The target is a BolA family transcriptional regulator from Alphaproteobacteria.

Target sequence: MSAMAAAIETKLREAFAPQSLIVRDVSANHAGHAGARPGGQTHFEVEIACAAFNGLNRLAMHRAVMGQLDDEFAGTLHALNIKAKGVTED

Starting nanobody, numbered sequentially along the chain: EVQLVESGGGLVQPGGSLRLSCVGSGRISDIFFIGWYRQAPGQEPEFLARILDDGSTYYADSVKGRFTISRDLAKSTVYLQMDYLKPEDTAVYYCNAILLRGSGPAWGQGTQVTVSS

The two are predicted to dock like this:
Amino acid sequence: MSAMAAAIETKLREAFAPQSLIVRDVSANHAGHAGARPGGQTHFEVEIACAAFNGLNRLAMHRAVMGQLDDEFAGTLHALNIKAKGVTED
Amino acid sequence: EVQLVESGGGLVQPGGSLRLSCVGSGRISDIFFIGWYRQAPGQEPEFLARILDDGSTYYADSVKGRFTISRDLAKSTVYLQMDYLKPEDTAVYYCNAILLRGSGPAWGQGTQVTVSS
Repeated sequence: MSAMAAAIETKLREAFAPQSLIVRDVSANHAGHAGARPGGQTHFEVEIACAAFNGLNRLAMHRAVMGQLDDEFAGTLHALNIKAKGVTED
Repeated sequence: EVQLVESGGGLVQPGGSLRLSCVGSGRISDIFFIGWYRQAPGQEPEFLARILDDGSTYYADSVKGRFTISRDLAKSTVYLQMDYLKPEDTAVYYCNAILLRGSGPAWGQGTQVTVSS
């Protein structure tokens, strides 16, 4: 697990106490193209489920997650794919 | 930066009521929503309620109908009114703020609620 992946995971666990959280460094999927950067840690995927998202639409969940990661975007984080949902408790 | 301070916890008998307060200071205009959580010893934190910046609310099923979240914008305060308290509501109660921008959430220090005869 990269340092950036660990930072993202720590931030999101502290913010939302999620029922499930997966953070993937997917930088390698983009490193094989022209313009790849040495060092990686630029492209991440987040899957997150938490009760705090219940009743939020996709845009609101996205804003909630993105808002926690300003430091990471100021660092090497370039792109983040977010798959967010509430916890099914209907 | 945003700072939160909880208050209003205490000892109460079953069936009783308490009102918790979460007072915010600092860059509170950056807050997207305020949530309440609780944690009993040996348990994972449990989400209870949320109020968004537009005033809309959401409640977990475990407390719906007994707990009410509200806010006083002039006092920069969010409240959690807890009615018909049961021994299983005993826990440390925390508020947190999820920011539109910033370096992670703001959490309060917690306030103890004990429901016991």

All structures and binding effects described here are inferred by computation, not observed in experiments.

The first mutant is F33W+S103H, and predicted binding is much stronger. In the binder's CDR1, F33 only grazes the target's F16, A52, L56 and A64, whereas W33 packs against F16, F53, L56 and A64. The larger indole ring probably fills this hydrophobic patch better. In CDR3, H103 keeps the serine's hydrogen bond to target D71, adds packing on it, and bonds through its backbone to target K11. Binder D61 also comes into contact with target E89. This mutant alone cannot divide the credit between the swaps, and both go forward in the new incumbent.

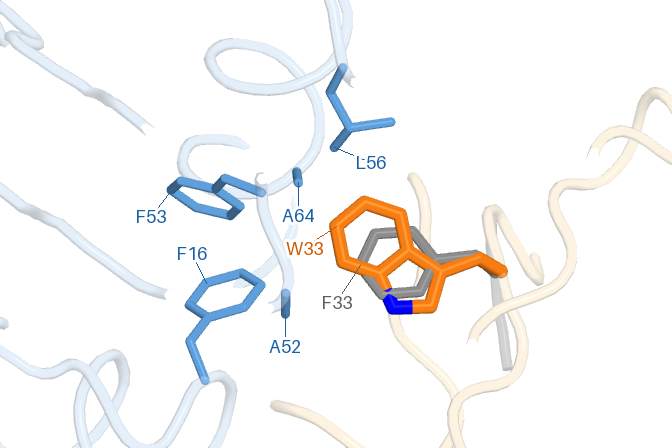
F33W beside target F16, F53, L56 and A64, with the old side chain in gray, the new one in orange and target residues in blue. Here and below, any dashes link polar atoms that lie close in one sampled model; the text counts only contacts that most of the models share.

With W33T+L99T, predicted affinity falls sharply. No reliable pose emerges, so only the old contacts can guide us. Threonine is probably too small and polar to replace tryptophan on the hydrophobic patch. The binder's L99, in CDR3, bonds to target Q68 through its backbone, which threonine could do in principle, although its branched side chain might alter the loop. The incumbent stays.

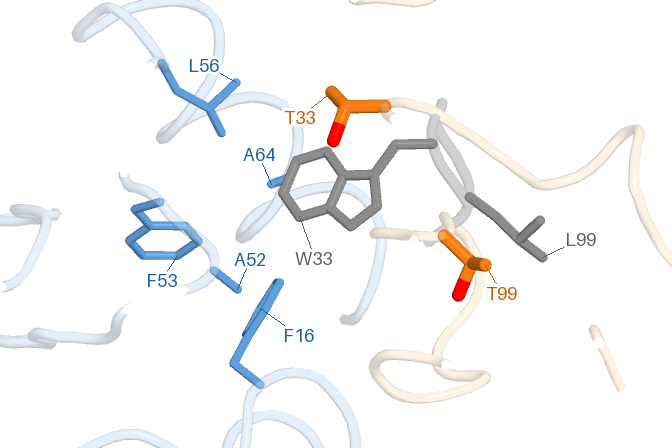
W33T+L99T, with target F16, A52, F53, L56 and A64.

Computed binding goes far down for W33Y+R101T, which also lacks a trustworthy pose. Tyrosine is aromatic, but it is smaller than tryptophan and could push a hydroxyl into nonpolar surroundings. The binder's R101 only brushes target G67 and D70, though replacing it removes a positive charge near that aspartate. Either swap could be responsible, and neither is kept.

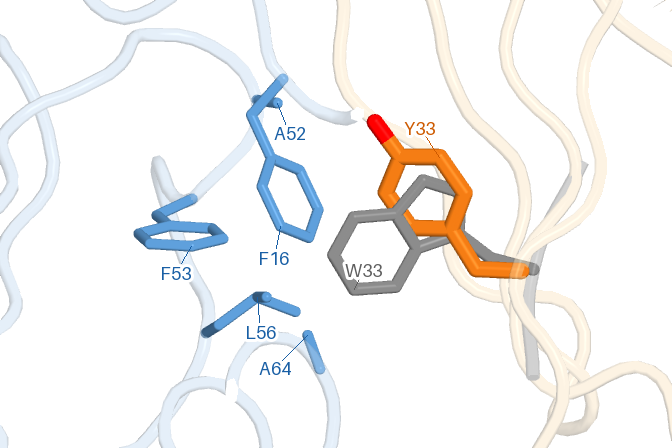
W33Y near target F16, F53, L56 and A64.

W33S+H103K is predicted to be strongly deleterious. The binding arrangement becomes uncertain here too. Serine offers almost none of the nonpolar surface that W33 presents to the target. Lysine at binder position 103 could conceivably pair with target D71, as histidine does by hydrogen bonding, but any such benefit fails to rescue the mutant.

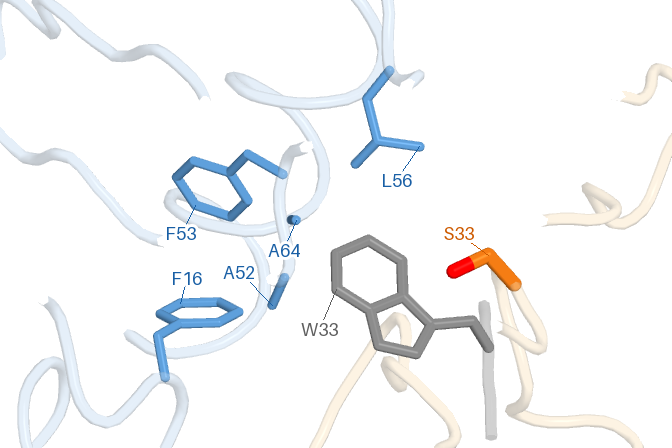
W33S among target F16, A52, F53, L56 and A64.

For W33V alone, predicted binding is much weaker. No dependable pose is found, and this time there is no second swap to blame. Valine is hydrophobic, so nonpolar character is apparently not enough at binder position 33. The likely requirement is a broad side chain that can span target F16, F53, L56 and A64 at once. The incumbent keeps its tryptophan.

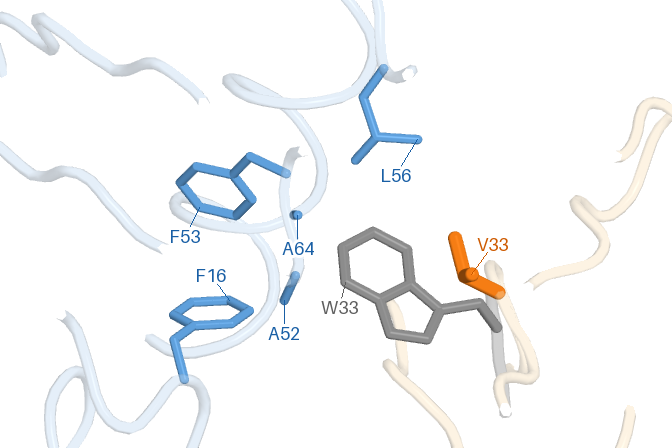
W33V facing target F16, F53, L56 and A64.

Next door in CDR1, F32G makes predicted affinity fall. The binder's F32 lies against A60 and A64 on a target helix, where the small alanines leave room for a ring. Glycine makes no lasting contact, and the binder's I98 loses its packing on target A64 as well. The phenylalanine thus seems to cover the helix and help seat CDR3, and it is retained.

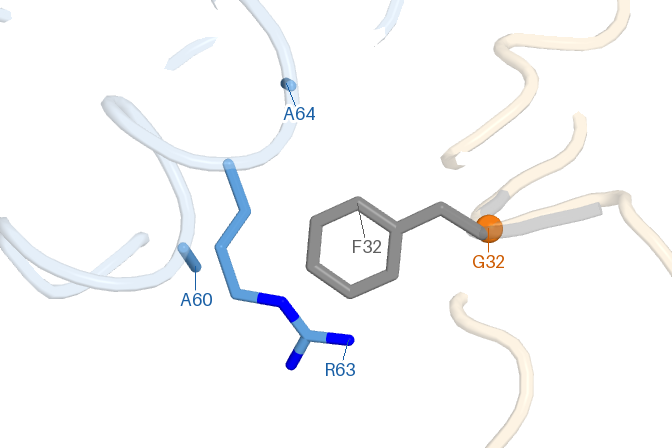
F32G beside target A60, R63 and A64.

R50E sends computed binding steeply down. In the incumbent, this CDR2 arginine hydrogen-bonds to the backbone of target A52 and N54 and packs against target L56. Arginine is well suited to donating hydrogen bonds to backbone carbonyls, whereas glutamate is shorter and would offer them only more acceptors. The mutant has no convincing pose and is discarded.

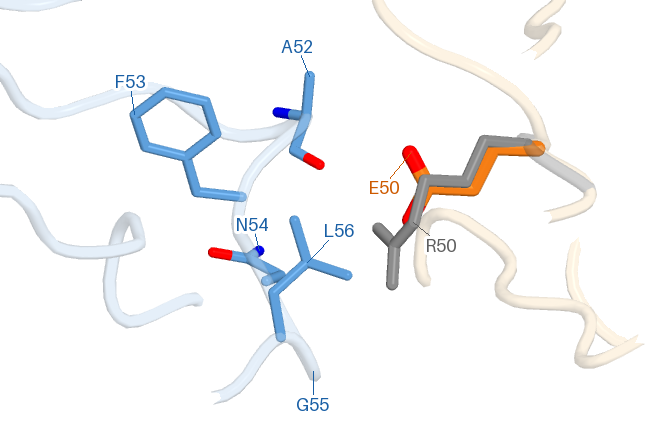
R50E laid onto the earlier design's pose, with target A52, N54 and L56.

The uncharged alternative, R50S, is also predicted to be highly deleterious. Once more the binder cannot be placed with confidence, so glutamate's negative charge is unlikely to be the whole explanation at this position. Both replacements lack arginine's reach and its multiple donors, which are probably what secures this stretch of target backbone. R50 remains in the incumbent.

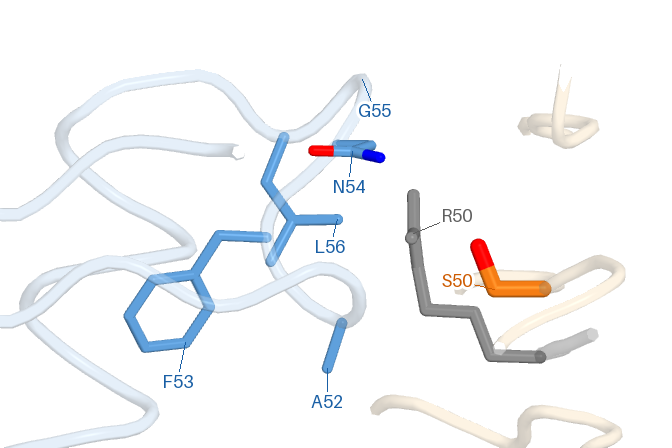
R50S near target A52, N54, G55 and L56.

Predicted binding is weaker with Y58S. The binder's Y58, in CDR2, rests against N54 and G55 in a target loop. Serine gives up that packing and instead forms a hydrogen bond to the backbone of target N54. A flat ring over the exposed backbone of a glycine-containing loop is apparently worth more than the new bond, and the tyrosine stays.

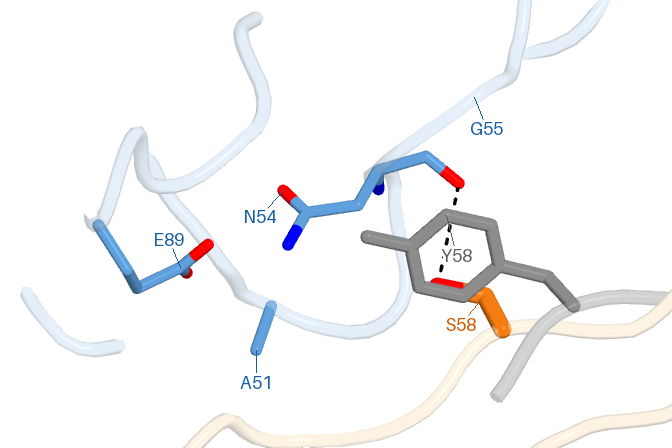
Y58S with target A51, N54, G55 and E89.

G102N+H103W produces a large fall in predicted affinity. In the incumbent, the backbone of binder G102 bonds to target G67 and D70, while H103 engages target K11 and D71. Asparagine might disturb the shape of this CDR3 segment, and tryptophan might be too bulky for histidine's place. With two swaps and no reliable pose, the cause is unresolved, and both are dropped.

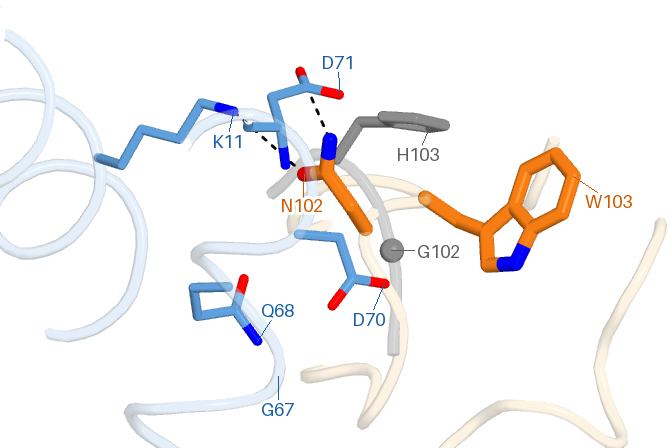
G102N+H103W beside target K11, G67, Q68, D70 and D71.

Computed binding goes up with L52T. The binder's L52, in CDR2, packs against target L56, while threonine has no persistent contact with the target. The contacts therefore do not explain the gain. A smaller residue might leave more room for the binder's W33 and R50, which also touch target L56, but that is conjecture. The incumbent now carries W33, T52 and H103.

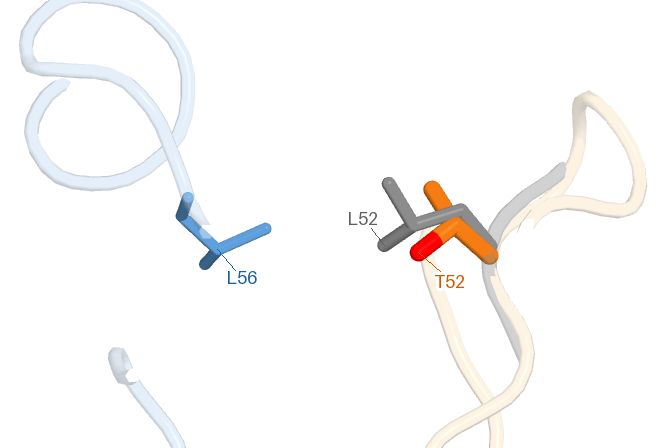
L52T next to target L56.

Y58Q+L100K leaves predicted binding far weaker. Glutamine still packs on target N54 but loses G55. In CDR3, L100 lies against target R63, whereas lysine only skims R63 and G67, perhaps because the two positive charges repel. New contacts appear, with the binder's framework Y37 on target F16 and A17 and a bond between the backbones of binder G102 and target D70. They evidently do not compensate, and the incumbent stands.

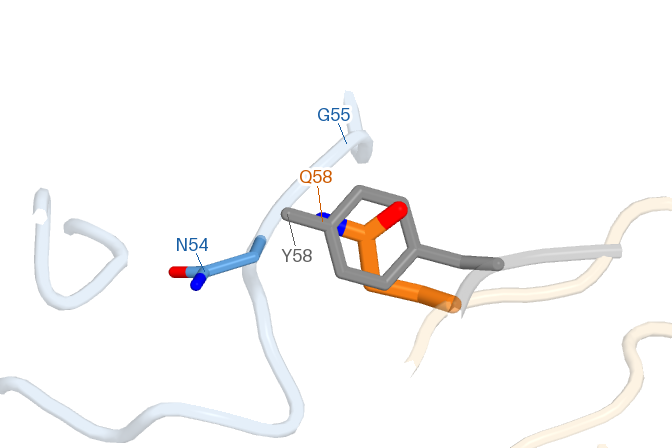
Y58Q against target N54 and G55.

The reversion W33F is predicted to be deleterious. Full packing on target F16, F53, L56 and A64 gives way to glancing contact with F16, A52, L56 and A64, and binder L100 loses its contact with target R63. Because H103 is still present, this mutant isolates the advantage of tryptophan over phenylalanine, supporting a role for W33 in the first mutant's gain. The smaller ring preserves a pose but seems to underfill the patch, so W33 stays.

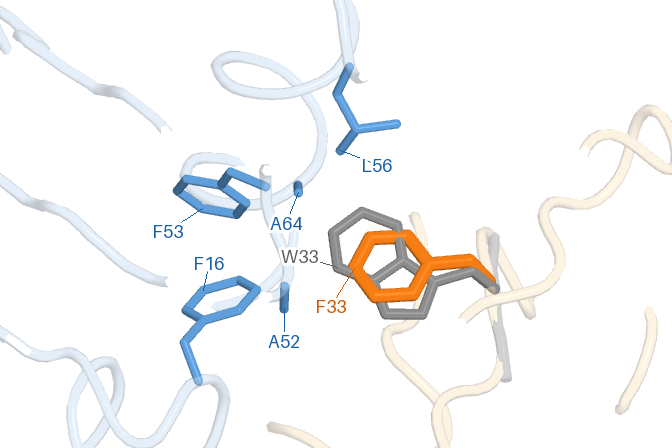
W33F among target F16, A52, F53, L56 and A64.

Predicted affinity falls a long way with Y58R+H103S. Like glutamine, arginine at binder position 58 packs on target N54 but not G55. S103 keeps the hydrogen bond to target D71 and adds a backbone bond to target K11, while binder L100 comes away from target R63. Since the D71 bond survives, the missing tyrosine ring is a plausible culprit, although the swaps are not separated. Neither goes forward.

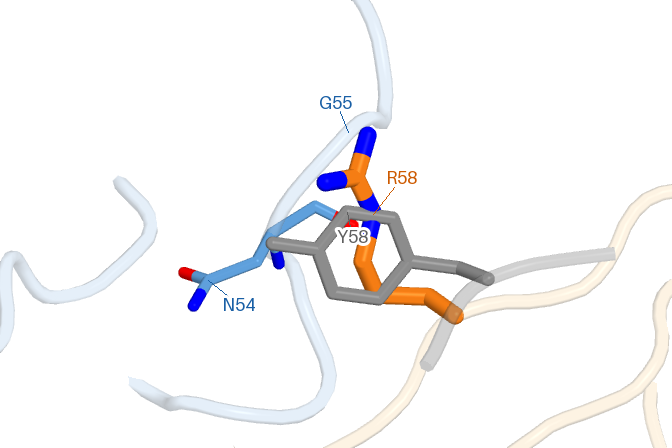
Y58R beside target N54 and G55.

For Y58K+G104D, computed binding goes down heavily. The binder adopts a different pose, in which K58 forms a salt bridge with target D71 instead of lying on N54 and G55. In CDR3, G104 has only a faint contact with target Q68, whereas D104 hydrogen-bonds to target H43. These attractive-looking polar contacts belong to another arrangement, so they are not additions to the incumbent's interface. The mutant is set aside.

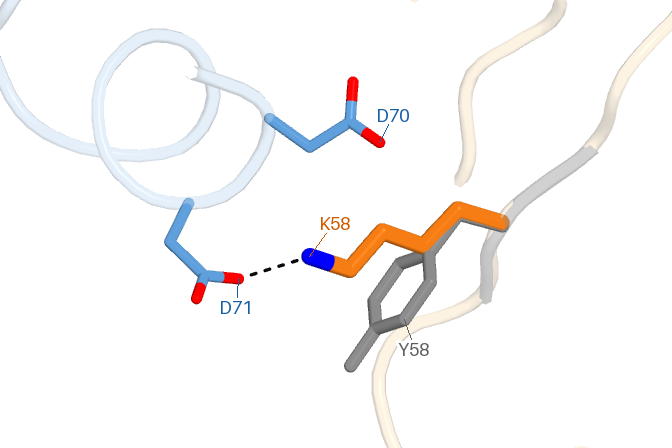
Y58K with target D70 and D71, the old binder laid onto the new pose.

With L100F+G102S, predicted binding is stronger. F100 packs on target R63 as leucine does, and an aromatic ring can be a good partner for arginine's flat, charged group. Binder position 102 trades a backbone bond to target D70 for one to the backbone of G67, and the serine also packs on target Q68. Between the swaps, the binder's R101 gains a salt bridge with target D70, while its P105 loses packing on target A15. The CDR3 loop may be better seated overall, but neither swap can be credited alone. Both enter the incumbent.

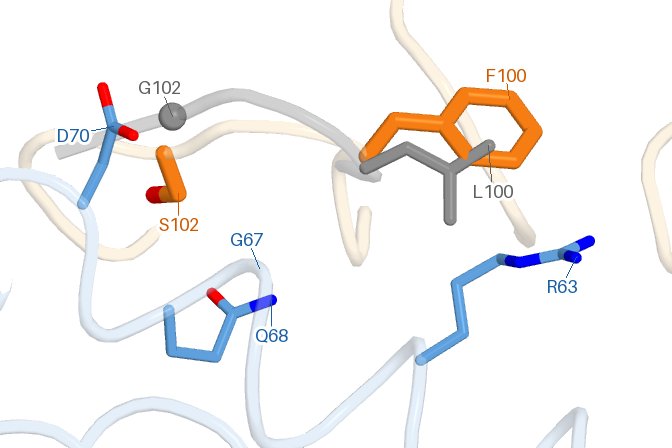
L100F+G102S with target R63, G67, Q68 and D70.

The best design overall is F33W+L52T+L100F+G102S+S103H. Its predicted binding is much stronger than the starting nanobody's, and its interface is modelled with confidence.

Final sequence: EVQLVESGGGLVQPGGSLRLSCVGSGRISDIFWIGWYRQAPGQEPEFLARITDDGSTYYADSVKGRFTISRDLAKSTVYLQMDYLKPEDTAVYYCNAILFRSHGPAWGQGTQVTVSS

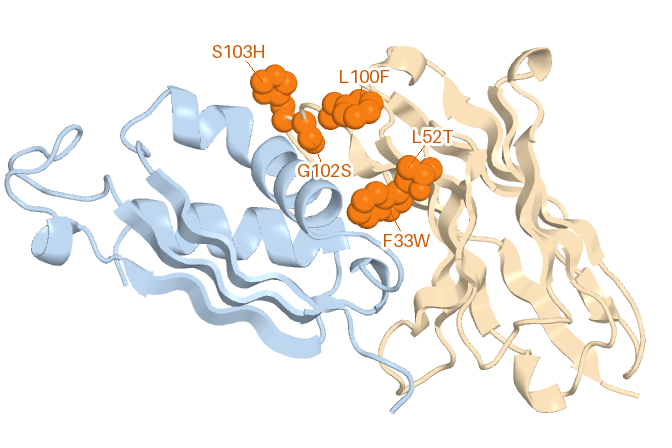
The whole final complex, with the target in pale blue, the binder in pale orange and side chains that differ from the start as orange spheres.

Against this target, the predictions most clearly favor tryptophan at binder position 33, covering target F16, F53, L56 and A64, and arginine at 50, bonding to the backbone of target A52 and N54. They also favor aromatic rings on either side: binder F32 on the target helix bearing A60, R63 and A64, and binder Y58 on the target's N54 and G55 loop. At binder position 52, threonine is preferred to leucine despite making less contact.

In CDR3, the favored combination puts F100 on target R63, R101 against target D70, the small S102 beside target G67 and Q68, and H103 in a hydrogen bond with target D71, though none of these is tested singly. The binder's F47, N96, I98, P105 and W107 contact the target around A51, A52 and E14 to F16, but are never varied, so their importance is unknown.

The predictions argue against shrinking binder residues 32 or 33, replacing R50 with a short or acidic side chain, or trading the Y58 ring for a polar or charged group. Lysine at binder position 100, next to the target's R63, also merits caution, although that evidence comes only from a double mutant.